Our target is a MOSC domain-containing protein from Actinomycetes: MTEPPTAPASDPSTSPQLDPPRVHAIHVAKARRLPTRTVPEVEAEAGRGLVGDRYHGSKHRHVTVQTLTDLAAASAELGSDIDPGLTRRNVTLTHGDLPTRPGSFLTIGDVELQVLRIAAPCRLLDDWIAPGAMRSMHGRGGVVCRLLTSGTIRVGDEARWPMSDGTPEASRPTRQRTSR

We start from this 71-residue minibinder: MRPSNFSELKAKVMRIIEKFKDSPEAREQMRYFMLLAYKVERMDNPVQRRIELEDLEEDLEELDDYFEAAQ

Computed backbone of the complex, before any changes:
């Protein structure tokens, strides 16, 4: 148990499976037709959404969550890098198998969220990113969540969720990690 | 738009459920989507209700494409 102090388990590039997922990036867009912008933190308002995001005030879709590992797999299939901001998801976590079952809970920092549904890739991704991007994102688009509590979500925050549903990796409807 | 498109939205949800009846995940996603559609339909503010309806229509189109691609 005498590991070097200079290599903490929080770095996803050195110990990804032992570290908890963390917020890698946060993106918001002021309007549905405007590009996203990167922010170091965002205020989450229970029942309303993220302050400064295009869906703030929505009844149901408050926060979208994706992972860098899903984006990396999509990028490999596409043959070019996919910028997290171009997927228009709000929160990009370092890694993890996001729960996709409606009603599943997840926590980001001190903020509690509930999954409403999978975040299916938008047809416009081919225009925004590259031809074939929608297909490369199949099963890798993340989840749409509602906010159960208020708080601030910050880059570096830990994310957590129960894995008790036992969903096998190969049967998850949001993940196509092979040739397509 | 008059009347509201909620009856059409709900009918499309039912068609998706039938189209992907062999997918437990599609059934689960669509059952919850239907519950959300009913909640949005009952909103008091008609301008916000229409905005939410349009968002649900876009989401449903994307989910339909998603389950089609998973076949």
């Amino acid at each position: 148990m005498t590991e070097p102090p200079t290599a903490p388990a929080s770095d996803p590039s050195t110990s990804p499976q032992l570290d908890p997922p963390r917020v890698h990036a946060i993106h918001v867009a002021k309007a549905r037709r405007l590009p996203t912008r990167t922010v170091p933190e965002v205020e989450a308002e229970a029942g309303r959404g993220l302050v400064g995001d295009r869906y703030h005030g929505s009844k149901h879709r408050h926060v979208t969550v994706q992972t860098l590992t899903d984006l990396a797999a999509a990028s490999a299939e596409l043959g070019s890098d996919i910028d997290p901001g171009l997927t228009r998801r709000n929160v990009t976590l370092t890694h993890g198998d996001l729960p996709t079952r409606p009603g599943s809970f997840l926590t980001i920092g001190d903020v509690e969220l509930q999954v409403l549904r999978i975040a299916a890739p938008c047809r416009l991704l081919d225009d925004w990113i590259a031809p074939g991007a929608m297909r490369s994102m199949h099963g890798r688009g993340g989840v749409v969540c509602r906010l159960l509590t208020s708080g601030t979500i910050r880059v570096g925050d830990e994310a957590r969720w129960p894995m008790s549903d036992g969903t096998p990796e190969a049967s998850r409807p949001t993940r196509q990690r092979t040739s397509r | 738009m008059r009347p509201s498109n909620f009856s059409e939205l709900k009918a499309k949800v039912m068609r998706i459920i039938e189209k992907f009846k062999d997918s437990p995940e599609a059934r689960e996603q669509m059952r919850y989507f239907m519950l959300l559609a009913y909640k949005v339909e009952r909103m008091d503010n008609p301008v916000q209700r229409r905005i939410e309806l349009e968002d649900l229509e876009e989401d449903l189109e994307e989910l339909d494409d998603y389950f089609e691609a998973a076949q």

The binder's second and third helices lie across a site made largely of loops. There the target offers basic side chains, including R32, K59, R61, R101 and R117, nonpolar surface at P102, L116 and I118, and histidines H60 and H138. All the structures and binding effects you will see are computed, not measured in a laboratory. Mutations are always in the binder.

We begin with E25G+A70N. E25, in helix 2, makes no steady contact, and A70, in helix 3, grazes the target's H138. Compared with the starting design, this variant is predicted to reduce affinity sharply. N70 hydrogen-bonds to H138, so the contacts don't explain the loss; glycine may destabilize helix 2.

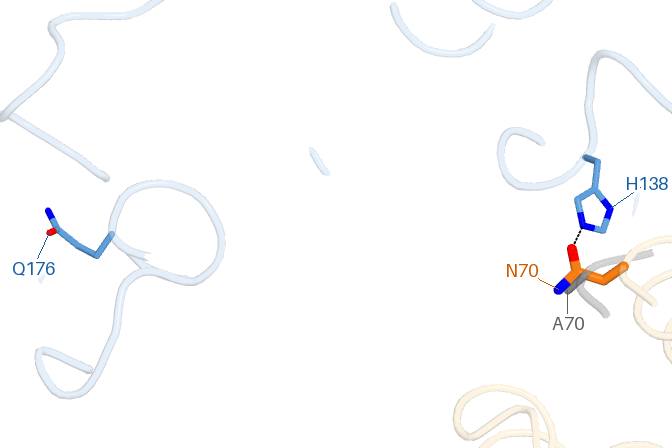
A70N beside the target's H138 and Q176, with the old side chain gray, the new one orange and target residues blue. Each close-up shows one of several predicted models, with close polar atoms joined by dashes; the discussion ignores those that don't recur across predictions.

Next is I51R+A69M, in helix 3, where I51 brushes the target's R32 and A69 its H138. The predicted call is better, and this becomes the current lead. R51 finds no steady partner, while M69 packs against the target's M134, R135 and H138. The longer nonpolar side chain plausibly helps, though neither mutation is tried alone.

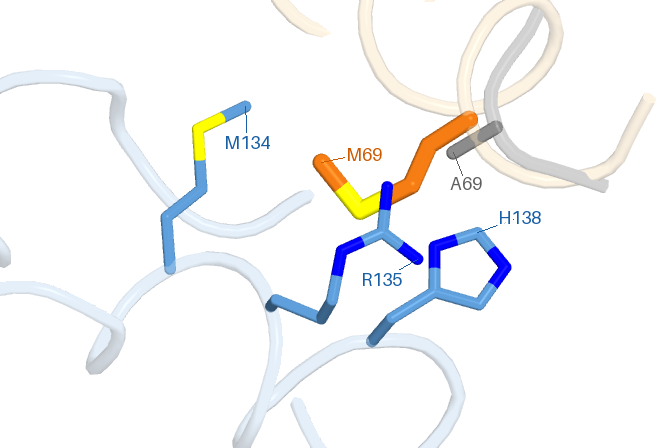
A69M with the target's M134, R135 and H138.

Take L36R+V40Y, in helix 2. L36 rests on the target's H60 and L116, and V40 just reaches H60. We classify the prediction as strongly affinity-reducing. Y40 meets the target's K59; R36 hydrogen-bonds to H60 but leaves L116 and sits near R117. Trading nonpolar packing for charge repulsion probably hurts.

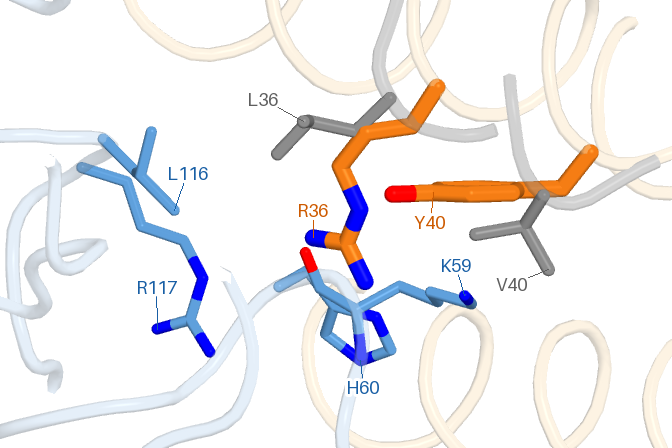
L36R+V40Y with the target's K59, H60, L116 and R117.

Now E52H+D55W+M69S. E52 contacts the target's S58 and hydrogen-bonds to its K59 backbone, D55 forms a salt bridge with its R32, and M69 covers the patch around H138. Our model suggests that this greatly hinders recognition. No reliable pose emerges, so we cannot read the new contacts, but removing acids from a basic site is a plausible cause.

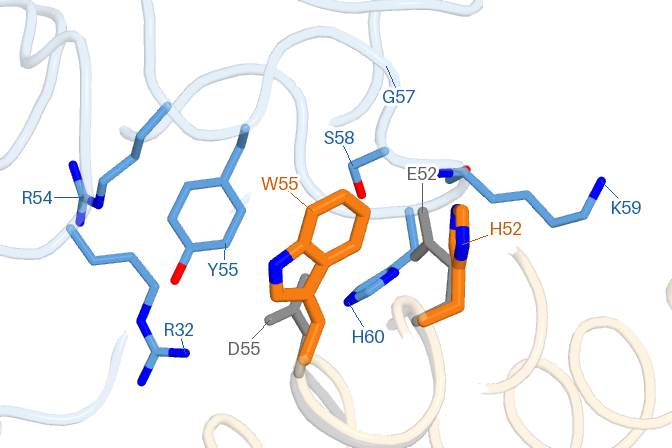
E52H+D55W near the target's R32, Y55, S58, K59 and H60.

D55K+L63Q changes that same R32 partner, along with L63, which packs on the target's I118. Against the current lead, it is predicted to weaken affinity greatly. K55 lies against the target's Y55, and Q63 touches R117 and hydrogen-bonds to the I118 backbone. These contacts apparently cannot replace a salt bridge and nonpolar packing.

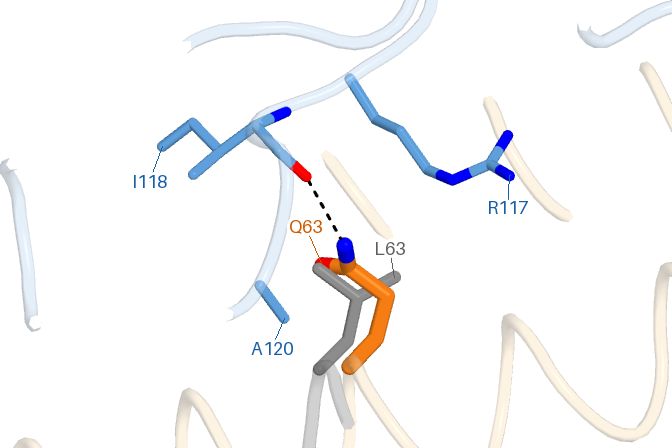
L63Q with the target's R117, I118 and A120.

In F33N+D65N, F33 of helix 2 skims the target's R117, while D65 of helix 3 pairs with its R123 and touches M134. The computed call is worse. Both asparagines make only glancing contact, and the lost R123 salt bridge may contribute.

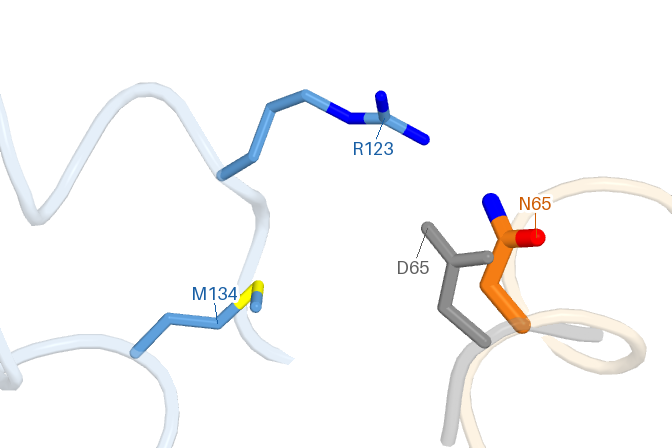
D65N with the target's R123 and M134.

Consider Q29E+L36F. Q29, in helix 2, hydrogen-bonds to the target's backbone at T100 and I118 and packs against P102, R117 and I118; L36 touches H60 and L116. This variant is classed as strongly affinity-reducing in the prediction. F36 trades H60 for the target's R146, and E29 loses both backbone bonds. Glutamine's amide can donate hydrogen bonds where a carboxylate cannot, which may matter here.

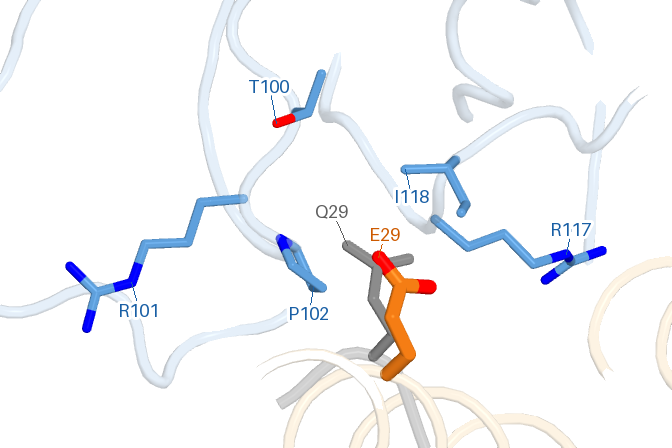
Q29E with the target's T100, R101, P102, R117 and I118.

Q29Y+Y32M+E52V replaces that glutamine, the helix 2 tyrosine resting on the target's P102, and the glutamate bonded to its K59 backbone. Our model suggests that recognition suffers badly. The binder has no dependable placement, perhaps because backbone hydrogen bonds are removed from both helices at once.

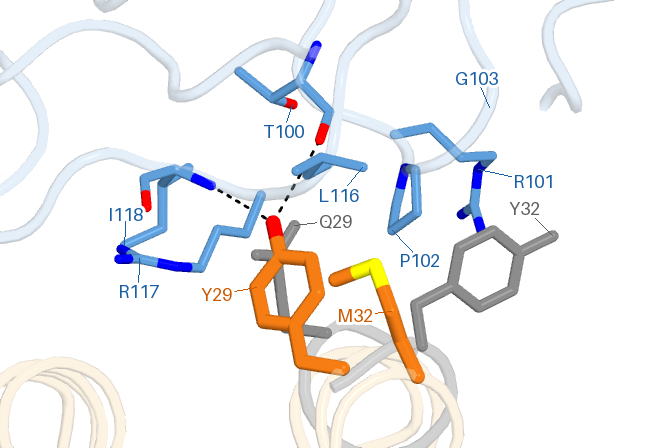
Q29Y+Y32M near the target's T100, P102, L116, R117 and I118.

With E28D+D65E we vary the length of two acids. E28, in helix 2, pairs with the target's R101 and touches P102; D65 pairs with its R123. The variant is predicted to preserve affinity, and the current lead stays. D28 loses its salt bridge while E65 keeps one, suggesting that the R101 pairing is dispensable.

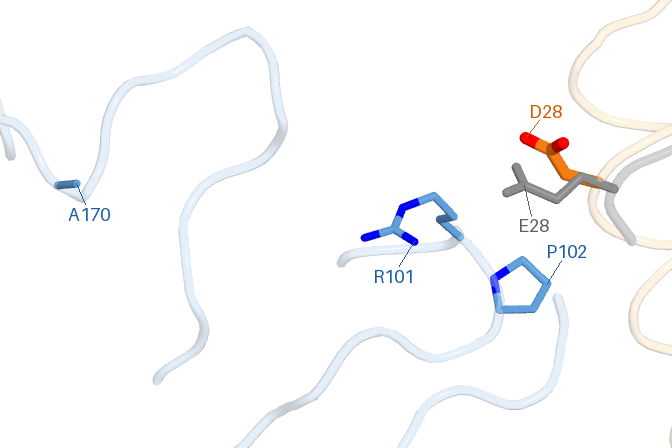
E28D with the target's R101, P102 and A170.

Here is Y32M alone, replacing the ring that lies on the target's P102. The predicted call is better, making it the current lead. M32 reaches both P102 and L116, and the binder's E52, D55 and L56 gain contact with the target's H60. Flexible methionine seems to fit this nonpolar patch better, so the earlier triple variant probably suffered from its other mutations.

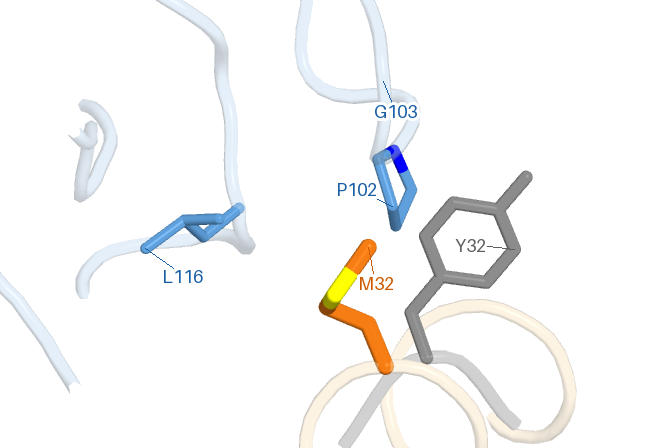
Y32M with the target's P102, G103 and L116.

E52D shortens the acid that hydrogen-bonds to the target's S58, H60 and K59 backbone. Its predicted class is affinity-neutral, and we don't carry it forward here. D52 keeps the backbone bond and packs against S58 and H60, so either acid seems to serve.

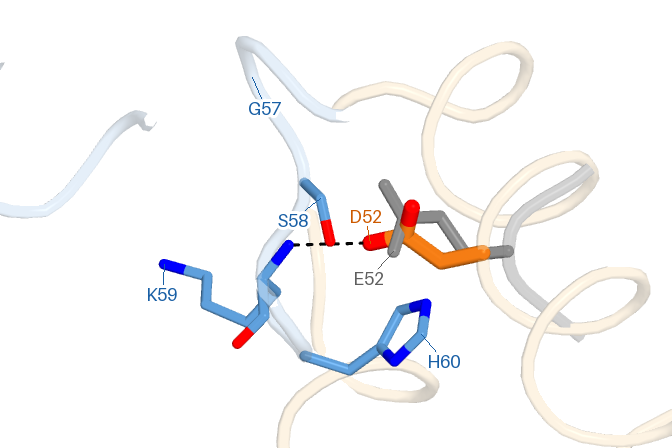
E52D with the target's G57, S58, K59 and H60.

Turn to Q29R+D59E+D65E. Q29 holds the target's T100 and I118 backbone, D59 in helix 3 bridges its R61 and R117, and D65 pairs with R123. Our model suggests that these severely hinder recognition. R29 gives up the backbone bonds and brings positive charge beside R117, E59 keeps only the R117 bridge, and E65 loses R123. Since D65E was tolerated earlier, the other two are likelier causes.

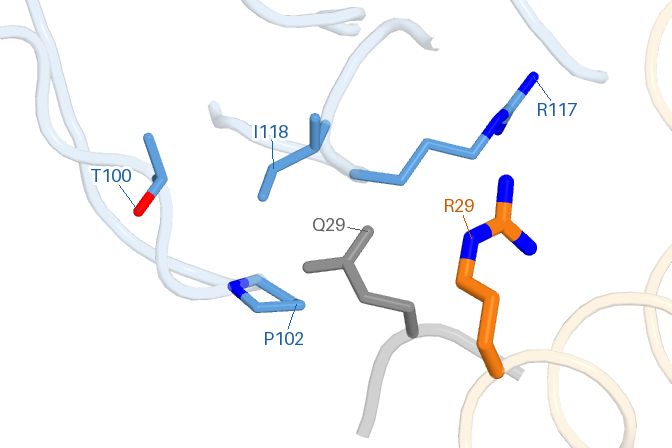
Q29R with the target's T100, P102, R117 and I118.

In M32S+K39F+D59Y, M32 covers the target's P102 and L116, K39 in helix 2 sits near its like-charged R146, and D59 bridges R61 and R117. Compared with the current lead, affinity is predicted to fall. S32 hydrogen-bonds to the L116 backbone, F39 grazes the target's K59, and Y59 lies on R117. The lost salt bridges and reduced packing on L116 probably outweigh any relief from repulsion.

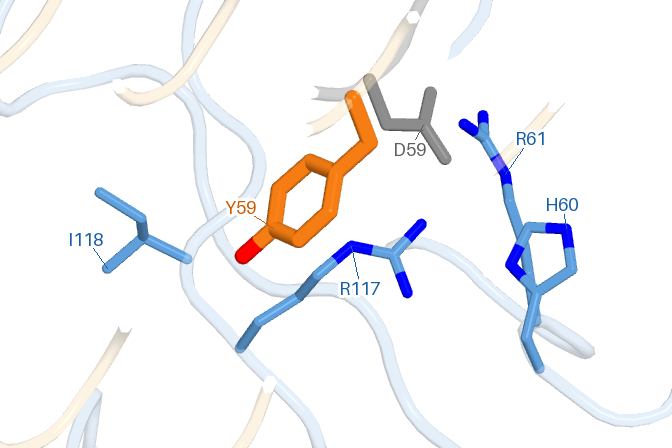
D59Y with the target's H60, R61, R117 and I118.

Now K39E+E52D+A70S. K39 is near the target's R146, E52 bonds to its S58–H60 loop, and A70 grazes H138. The computed call is better, and this becomes the current lead. E39 sheds the repulsion and hydrogen-bonds to H60, D52 keeps the K59 backbone bond, and S70 hydrogen-bonds to H138. E52D alone was neutral, so the gain likely comes from K39E, A70S or both.

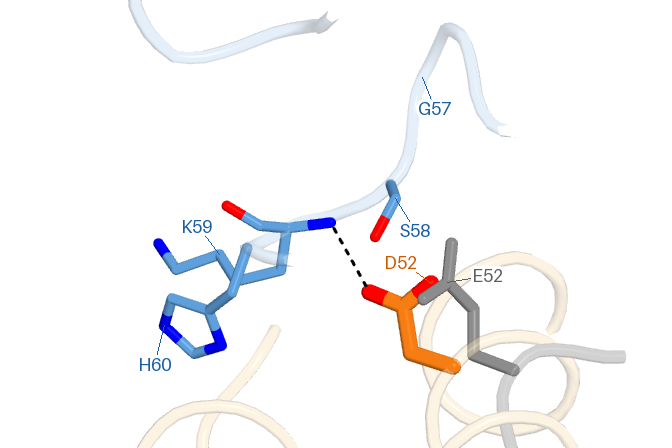
E52D with the target's G57, S58, K59 and H60.

P3A changes a loop residue near the binder's N-terminus with no steady target contact. The prediction is affinity-neutral, and the current lead stands. A3 makes no steady contact either, which probably explains the result.

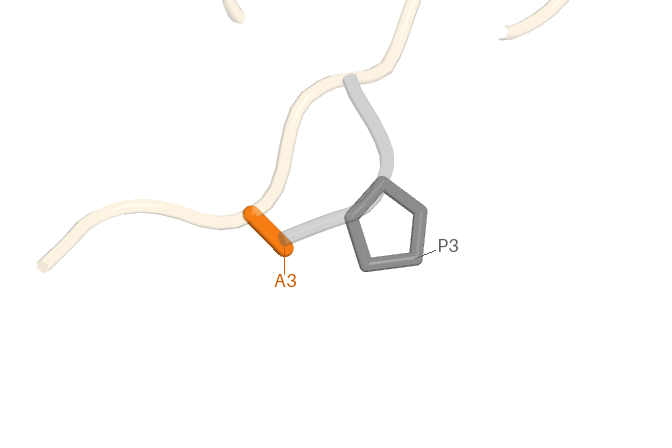
P3A, with the old binder laid onto the new pose and no target residue close enough to draw.

The best design therefore carries Y32M+K39E+I51R+E52D+A69M+A70S. It is predicted to bind far better than the start, with a confidently modelled interface.

Its sequence is: MRPSNFSELKAKVMRIIEKFKDSPEAREQMRMFMLLAYEVERMDNPVQRRRDLEDLEEDLEELDDYFEMSQ

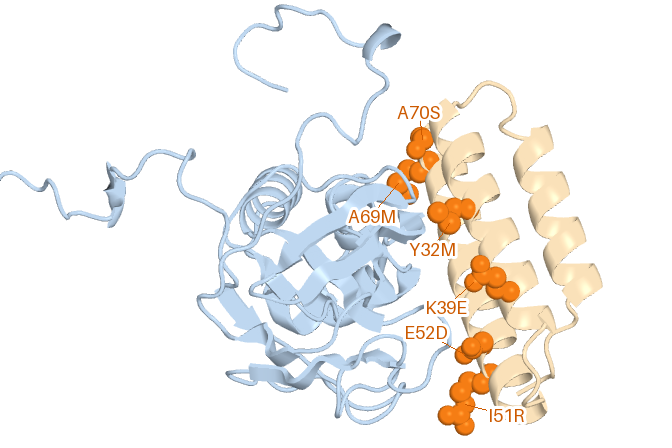
The final complex, with the target pale blue, the binder pale orange and the changed side chains as orange spheres.

So what does this target want? On helix 2, the predictions favor glutamine at binder position 29, bonded to the target's T100 and I118 backbone, methionine at 32 over P102 and L116, leucine at 36, and an acid at 39 beside H60. On helix 3, they favor either acid at 52 against the K59 backbone, aspartate at 55 facing R32, and aspartate at 59 between R61 and R117. Further along, L63 and Y66 cover the target's I118, while methionine at 69 and serine at 70 meet H138.

The predictions disfavor positive charge at binder positions 29, 36 and 55, removing the acids that face this basic site, and giving up nonpolar packing for a new hydrogen bond. Most of these lessons come from combined mutations; only Y32M shows a predicted gain on its own.